# A nanobody against Bacteroidota endonuclease V, change by change

How do you grip a surface where leucines lie among glutamines, glutamates and lysines? A binder has to cover the nonpolar patches while leaving the polar groups access to water or hydrogen-bonding partners. That is the problem posed by this site of helices, loops and a strand on endonuclease V from Bacteroidota.

The target sequence: MIYAFDSYYYDDKAKTVGIVLDSFTAASPAQVYTEIKEGIEAYEPGAFYKRELPCIASLLQQMPATLPQAIIIDGFVVLDDEGNKGLGGYVFELLEGKVPVIGVAKTDYAGFEQLKRAVLRGESQRPLFVSALGMDIDTAAAHIKSMYGEFRIPQVLKELDTLTKQV

Our starting nanobody: QVQLQESGGGLVQAGGSLRLSCAASGRTSGILSMGWFRQAPGKEREFVAAIWFRGGIINYADSVKGRFTISRDNAKNTVYLQMNSLKPEDTAVYYCAALAFTESGILLQYWGQGTQVTVSS

A model of the two together, with the target as the first chain:
Amino acid sequence: MIYAFDSYYYDDKAKTVGIVLDSFTAASPAQVYTEIKEGIEAYEPGAFYKRELPCIASLLQQMPATLPQAIIIDGFVVLDDEGNKGLGGYVFELLEGKVPVIGVAKTDYAGFEQLKRAVLRGESQRPLFVSALGMDIDTAAAHIKSMYGEFRIPQVLKELDTLTKQV
Amino acid sequence: QVQLQESGGGLVQAGGSLRLSCAASGRTSGILSMGWFRQAPGKEREFVAAIWFRGGIINYADSVKGRFTISRDNAKNTVYLQMNSLKPEDTAVYYCAALAFTESGILLQYWGQGTQVTVSS
């Protein structure tokens, strides 16, 4: 099983959605988990993970305890070629490095090249940017390329994004 | 395998306080987080609070934020839920839960038997 998470912030709230996939090629989520949290502080530049990591942790505590093969998050696992953590790196650390984490970003993060991969899907010329910890990055990129759908964004990740915005 | 034992439930008047304890035993080295859920009559089980052993993350349900405090005693593998300013709607069976890796690397959620908390008006 694969888990994927995304959050949407509005007013003082965060809507976090976690989906369960039977495989990387699943056409739809097997299960969907949602939490809306209130009293969320305003965005803090330079500390993107501080707002989202607790939301992911909260859903992980509430989801059925099942060993995922990997977790997919929106954004980066590492932020440079030295391996400094992005959001996904903190998720990896939270799980003691025992669950691979794949980051899928829609926008490039400049300043590094070795620890990310550009992935083209469908007929799009705008790549997704894949990073990983606990899994070979070329294997992670292949998984993201294999995901169901004919467009740039895998169908289940598009559905995940849509679900977060249904507030 | 992890075993969880709750204690500290009981009857209290509205506005009062209770402290729940949950002691973990067995294979505790794989525990990632411990926390509390509750289930009121006729309602689904709901999340209350959790503490993650790495990263310093503490989460509360919005309904208890500011009134309940979760804490941990590492030496005793015990978490506590300090419940202040109790309301009748806090009446429920409170379950300790632990998210943990087994020796074989399987992620499991473990549950205690539950302890009744009753808040009279």
């Amino acid at each position: 099983m694969i888990y994927a998470f995304d959050s949407y912030y509005y007013d003082d709230k965060a809507k976090t959605v976690g989906i369960v996939l039977d495989s990387f090629t699943a056409a739809s989520p097997a299960q969907v988990y949602t939490e809306i949290k209130e009293g969320i502080e305003a965005y803090e530049p330079g500390a993107f993970y501080k707002r989202e990591l607790p939301c992911i942790a909260s859903l992980l505590q509430q989801m059925p305890a099942t060993l995922p093969q990997a977790i997919i998050i929106d954004g980066f696992v590492v932020l440079d070629d030295e391996g400094n953590k992005g959001l996904g790196g903190y998720v990896f650390e939270l799980l003691e490095g025992k669950v691979p984490v794949i980051g899928v970003a829609k926008t490039d993060y400049a300043g590094f090249e070795q620890l990310k991969r550009a992935v083209l899907r469908g007929e799009s010329q705008r790549p997704l940017f894949v990073s990983a910890l606990g899994m070979d990055i070329d294997t992670a990129a292949a998984h993201i390329k294999s995901m169901y759908g004919e467009f740039r964004i895998p169908q289940v990740l598009k559905e995940l994004d849509t679900l977060t915005k249904q507030v | 395998q992890v075993q969880l034992q709750e204690s500290g439930g009981g009857l209290v008047q509205a506005g009062g306080s209770l402290r729940l304890s949950c002691a973990a035993s067995g294979r505790t080295s794989g525990i990632l987080s411990m926390g509390w859920f509750r289930q009121a009559p006729g309602k689904e089980r709901e999340f209350v609070a959790a503490i993650w052993f790495r990263g310093g993350i503490i989460n509360y349900a919005d309904s208890v934020k500011g009134r309940f405090t979760i804490s941990r005693d590492n030496a005793k593998n015990t978490v506590y839920l300090q419940m202040n300013s109790l309301k009748p709607e806090d009446t429920a069976v409170y379950y300790c839960a632990a998210l943990a890796f087994t020796e074989s690397g399987i992620l499991l959620q473990y549950w205690g038997q539950g302890t009744q908390v009753t808040v009279s008006s």

Numbering is sequential along each chain, rather than by an antibody scheme. However plausible they look, all the structures and binding effects here are computed, not measured. Each round modifies the running best and is compared with it.

## L99G

L99G gives a far poorer predicted binder. In CDR3, Leu99 only grazes the target's Leu60, Gln61 and Ala65, yet with glycine no reliable binding pose emerges. Perhaps leucine supports the loop's shape, which flexible glycine cannot do.

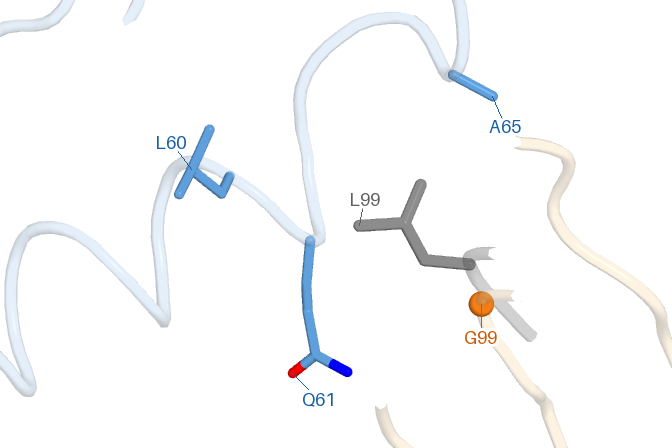
L99G near the target's Leu60, Gln61 and Ala65, with the old side chain gray, the new one orange and target residues blue. In every panel, a dashed line is a polar contact in that particular model; the description keeps to bonds found in a majority of the models.

## I57R

This change is predicted to be strongly deleterious. Ile57 of CDR2 rests on the target's Leu53, Pro54 and Ala57; with arginine, the complex cannot be placed confidently. That nonpolar patch probably accommodates a charge badly.

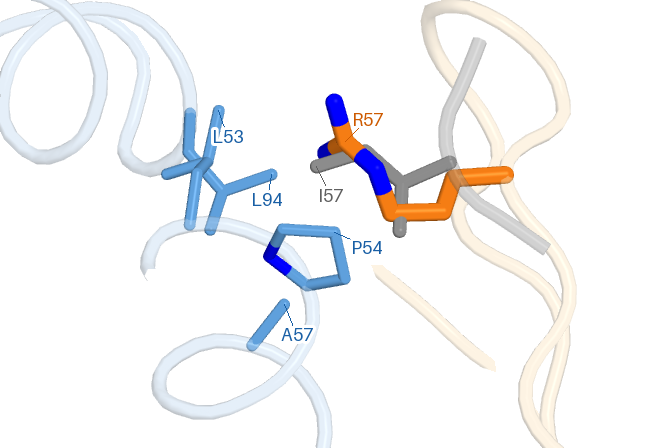
I57R with the target's Leu53, Pro54, Ala57 and Leu94.

## L108D

The prediction for L108D is neutral. Leucine and aspartate alike just brush the target's Ala65, suggesting that this CDR3 side chain is largely exposed.

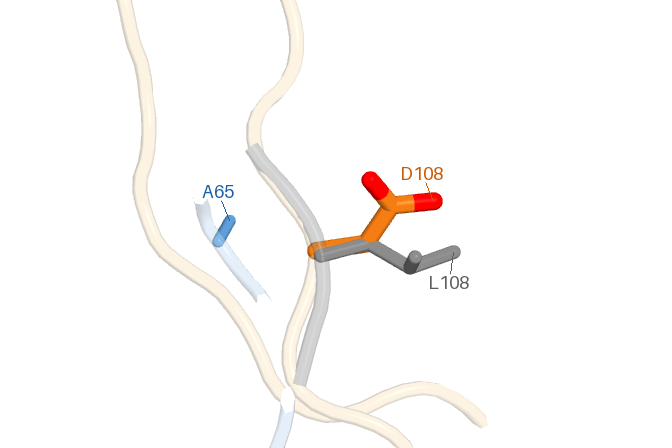
L108D beside the target's Ala65.

## A50T/F101Y

Together, these make a poorer predicted binder. In CDR2, Thr50 keeps alanine's contact with the target's Gln61, but the binder's Phe47 loses its own. In CDR3, Tyr101 retains the target's Lys98, trades Val99 for Leu67 and hydrogen-bonds to the Leu95 backbone. The binder's Arg54 also loses its salt bridge to the target's Glu96. We cannot assign the cost to either change.

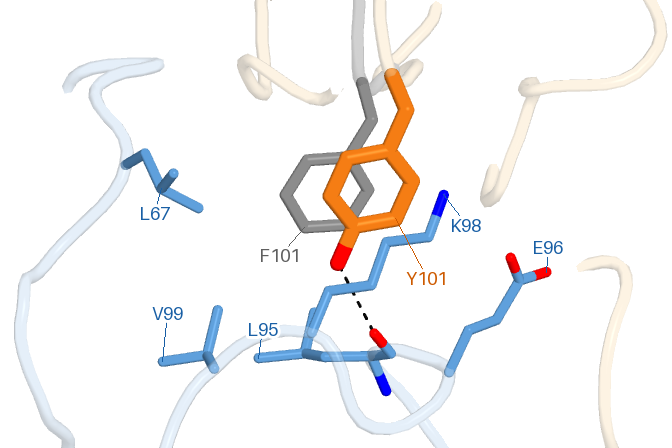
F101Y with the target's Leu67, Leu95, Glu96, Lys98 and Val99.

## I106T

I106T is predicted to be beneficial and becomes the running best. Like isoleucine, threonine at this CDR3 position hardly reaches the target's Leu67. The gains lie elsewhere: the binder's Trp52 meets the target's Gln61, and its Leu107 meets Thr66. The smaller, more polar residue may let the loop settle differently.

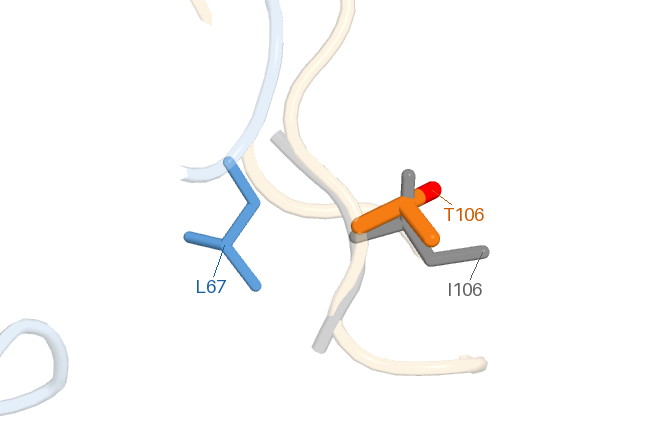
I106T near the target's Leu67.

## L108Q

Here we get an equivalent predicted binder. Glutamine skims the target's Ala65 just as leucine does, so polarity seems to matter little at this spot.

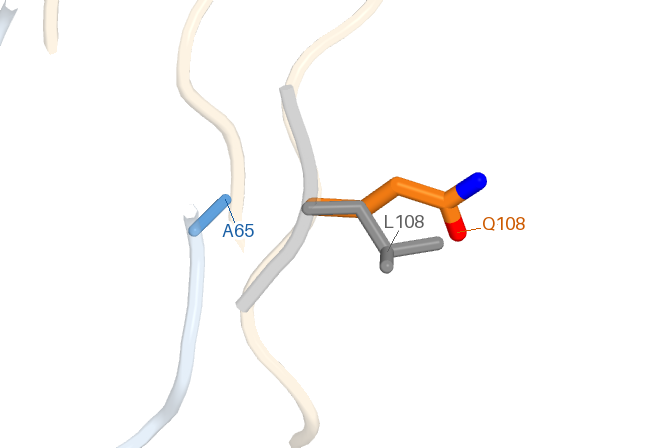
L108Q beside the target's Ala65.

## G55L

With G55L we have a better predicted binder, and we carry it forward. Gly55 in CDR2 has no lasting contact, whereas leucine lies against the target's Tyr90 and Glu93. It plausibly extends the buried surface over the aromatic ring and the glutamate's hydrocarbon stem.

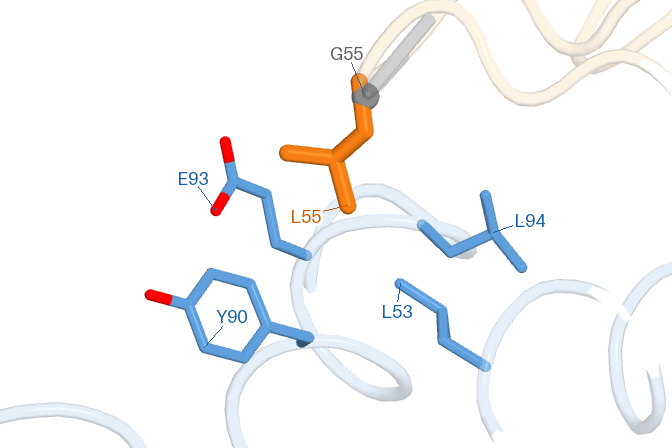
G55L with the target's Leu53, Tyr90, Glu93 and Leu94.

## W52L/N59Y

This CDR2 pair is predicted to be highly deleterious. Trp52 spans the target's Ala57, Leu60, Gln61, Leu94 and Leu95; leucine shifts toward Leu53 and Pro54, giving up Leu60, Gln61 and Leu95. Tyr59 touches the target's Lys37 and Pro54 but lacks asparagine's hydrogen bond to the Pro54 backbone. The binder's Ser33 and Phe47 also release the target's Gln61. Either change could be responsible.

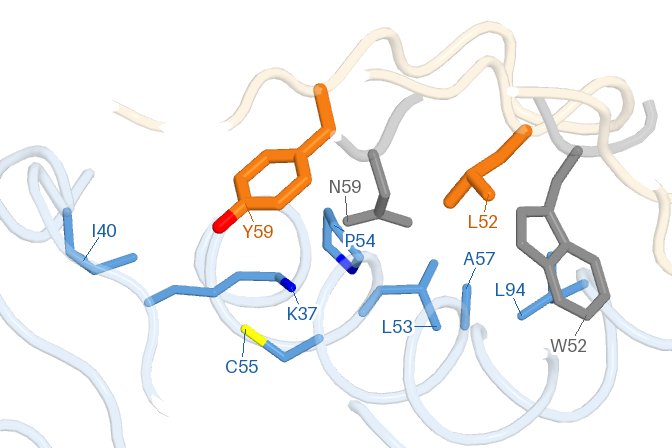
W52L/N59Y with target residues including Lys37, Pro54, Ala57 and Leu94.

## L107I

The result is a poorer predicted binder. Leu107 in CDR3 contacts the target's Thr66 and Leu67, while isoleucine keeps only Leu67. Branching nearer the backbone may fit this loop less well.

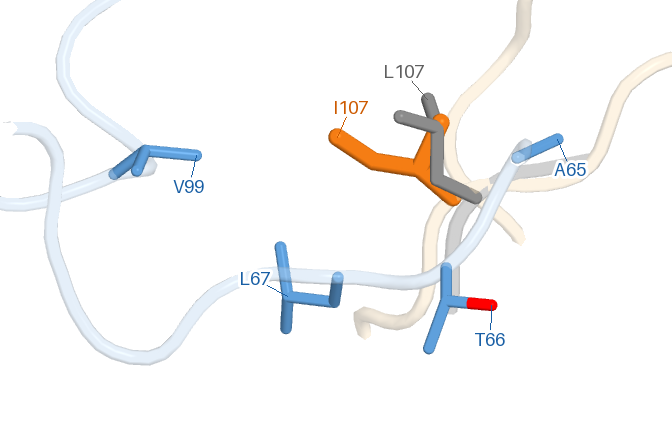
L107I with the target's Ala65, Thr66, Leu67 and Val99.

## L32V

Shortening this CDR1 residue is predicted to be deleterious. Leucine reaches the target's Leu95 and Glu96, valine only Glu96. CDR3 contacts shift too, with Phe101 gaining the target's Leu95 and Leu107 losing Leu67, so the cause is unclear.

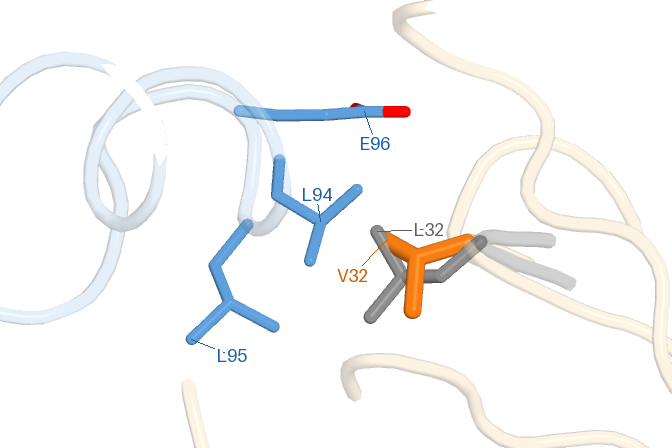
L32V with the target's Leu94, Leu95 and Glu96.

## F53Q/Q109R

These changes yield a better predicted binder, our new running best. In CDR2, Phe53 has no stable contact, and glutamine merely approaches the target's Glu96. In CDR3, Gln109 only grazes the target, whereas arginine hydrogen-bonds to the backbone of Leu60, Gln61 and Met63. Its guanidinium suits the carbonyls exposed at a helix end. That is an attractive explanation, but neither change is tested alone.

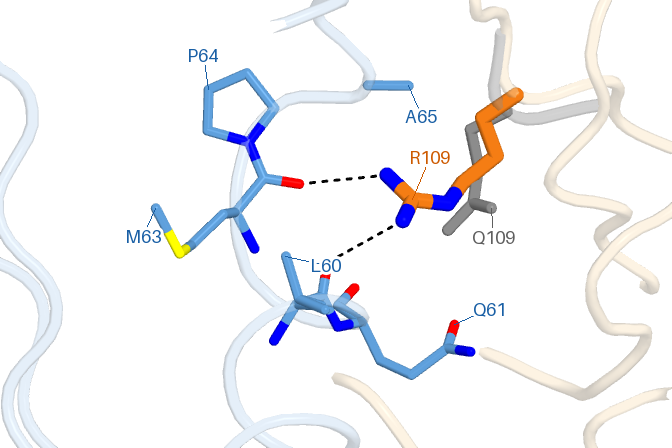
Q109R with the target's Leu60, Gln61, Met63, Pro64 and Ala65.

## A50V

A50V makes a much poorer predicted binder. Valine still touches the target's Gln61, but the binder's Phe47 loses that contact, as it does with Thr50. Asn59 and Leu107 of the binder lose contacts too. A branched side chain probably crowds this space.

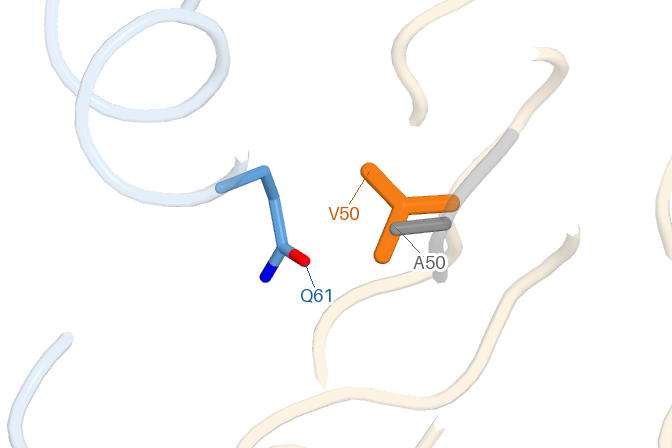
A50V against the target's Gln61.

## F101W

The larger ring is predicted to be neutral. Tryptophan keeps the target's Leu67 and Lys98, adds Leu95 and hydrogen-bonds to Glu96. Meanwhile the binder's Leu107 and Arg109 give up some contacts, which may cancel the gain.

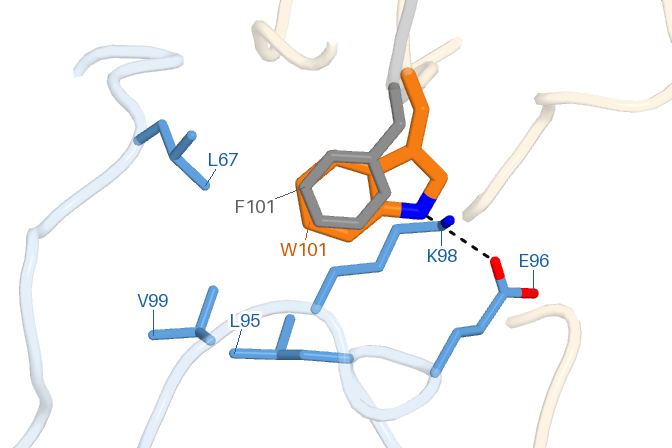
F101W with the target's Leu67, Leu95, Glu96, Lys98 and Val99.

## L107F

We obtain a comparable predicted binder. Phenylalanine holds the target's Thr66 and Leu67, exchanging Ala65 for Lys98 and Val99. Unlike isoleucine, it preserves Thr66, which may be why it is tolerated.

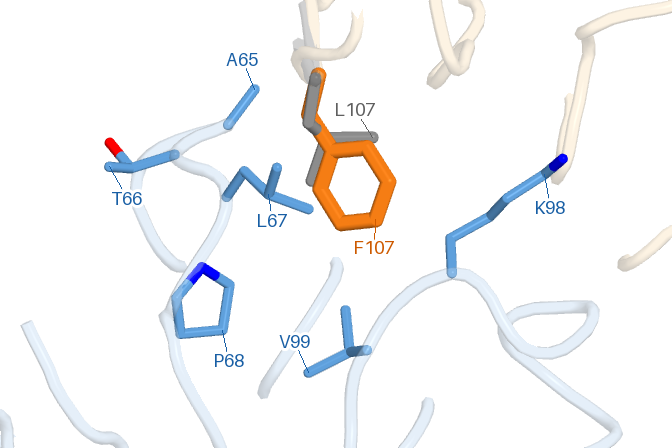
L107F with target residues including Thr66, Leu67, Lys98 and Val99.

## L32G

Removing the side chain is predicted to be neutral. Glycine loses the target's Leu95 and scarcely reaches Glu96, while the binder's Phe101 picks up both. Valine also loses Leu95, and the contacts do not explain why it fares worse than glycine.

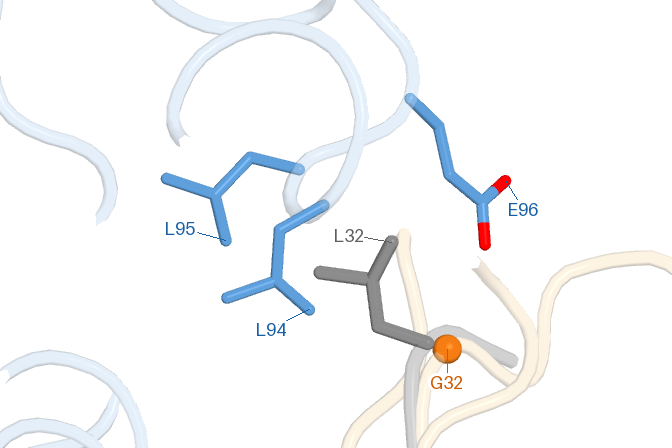
L32G with the target's Leu94, Leu95 and Glu96.

## L108Y

L108Y is neither a better nor a poorer predicted binder. Tyrosine stays at the fringe of the target's Ala65, like every residue tried here.

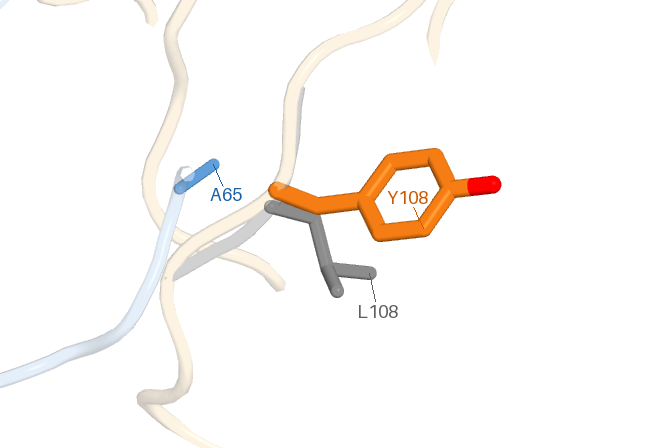
L108Y beside the target's Ala65.

## N59T/L107R

The combination is predicted to be severely deleterious. Thr59 keeps the target's Ala57 and Ser58 but loses the bond to the Pro54 backbone. Arg107 retains leucine's contacts, bringing a charge beside the target's Leu67, and the binder's Arg109 loses its bond to Met63. Lost hydrogen bonds and a poorly placed charge could both contribute.

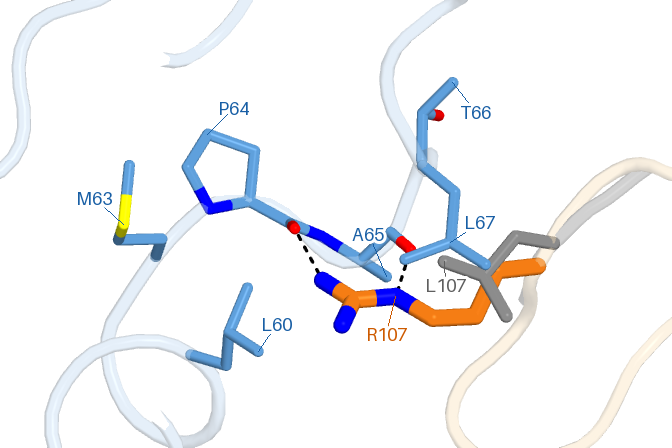
L107R with target residues including Met63, Ala65, Thr66 and Leu67.

## I31Y/W52V

A far poorer predicted binder results. In CDR1, Tyr31 is as marginal to the target's Glu96 as isoleucine is. Val52 keeps only the target's Leu94, abandoning Ala57, Leu60 and Gln61. Losing tryptophan's broad ring is the likelier cause, though it is not isolated.

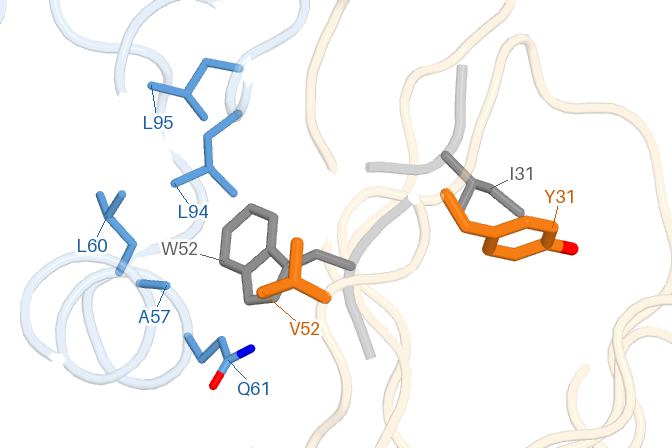
I31Y/W52V with the target's Ala57, Leu60, Gln61, Leu94 and Leu95.

## What this target wants

The overall best carries F53Q/G55L/I106T/Q109R and is a far better predicted binder than the start, with a confidently modelled interface.

Its sequence: QVQLQESGGGLVQAGGSLRLSCAASGRTSGILSMGWFRQAPGKEREFVAAIWQRLGIINYADSVKGRFTISRDNAKNTVYLQMNSLKPEDTAVYYCAALAFTESGTLLRYWGQGTQVTVSS

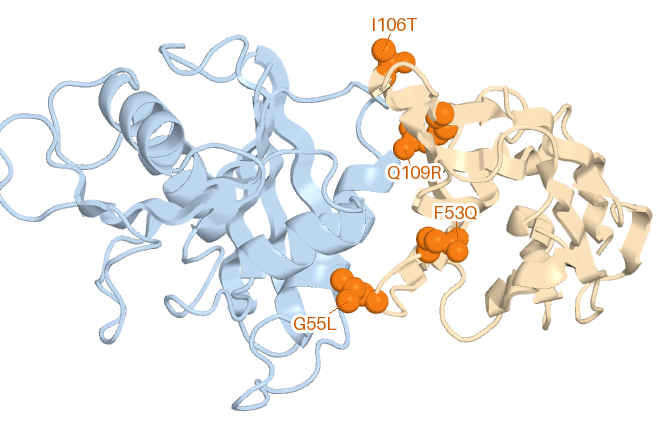
The final complex, with the target pale blue, the binder pale orange and side chains differing from the start as orange spheres.

The predictions favor nonpolar cover for the target's helices from the binder's Trp52, Leu55 and Ile57. Around the target's Gln61, they favor a small Ala50, alongside Phe47 and a hydrogen-bonding Ser33. Asn59 and Arg109 supply hydrogen bonds to the target's backbone, although the evidence for these residues, as for Trp52, comes from paired changes.

In CDR3, the predictions favor keeping Leu99, with threonine at 106, phenylalanine or tryptophan at 101, and leucine or phenylalanine at 107 over the target's Leu67. Position 108 tolerates charged, polar and aromatic residues alike.

They argue against arginine at binder position 57, glycine at 99, valine at 32 or 50, and isoleucine at 107. Shrinking Trp52 or replacing Asn59 also looks risky. Extra contacts at one position need not help, so judge each change by what the whole modelled interface keeps.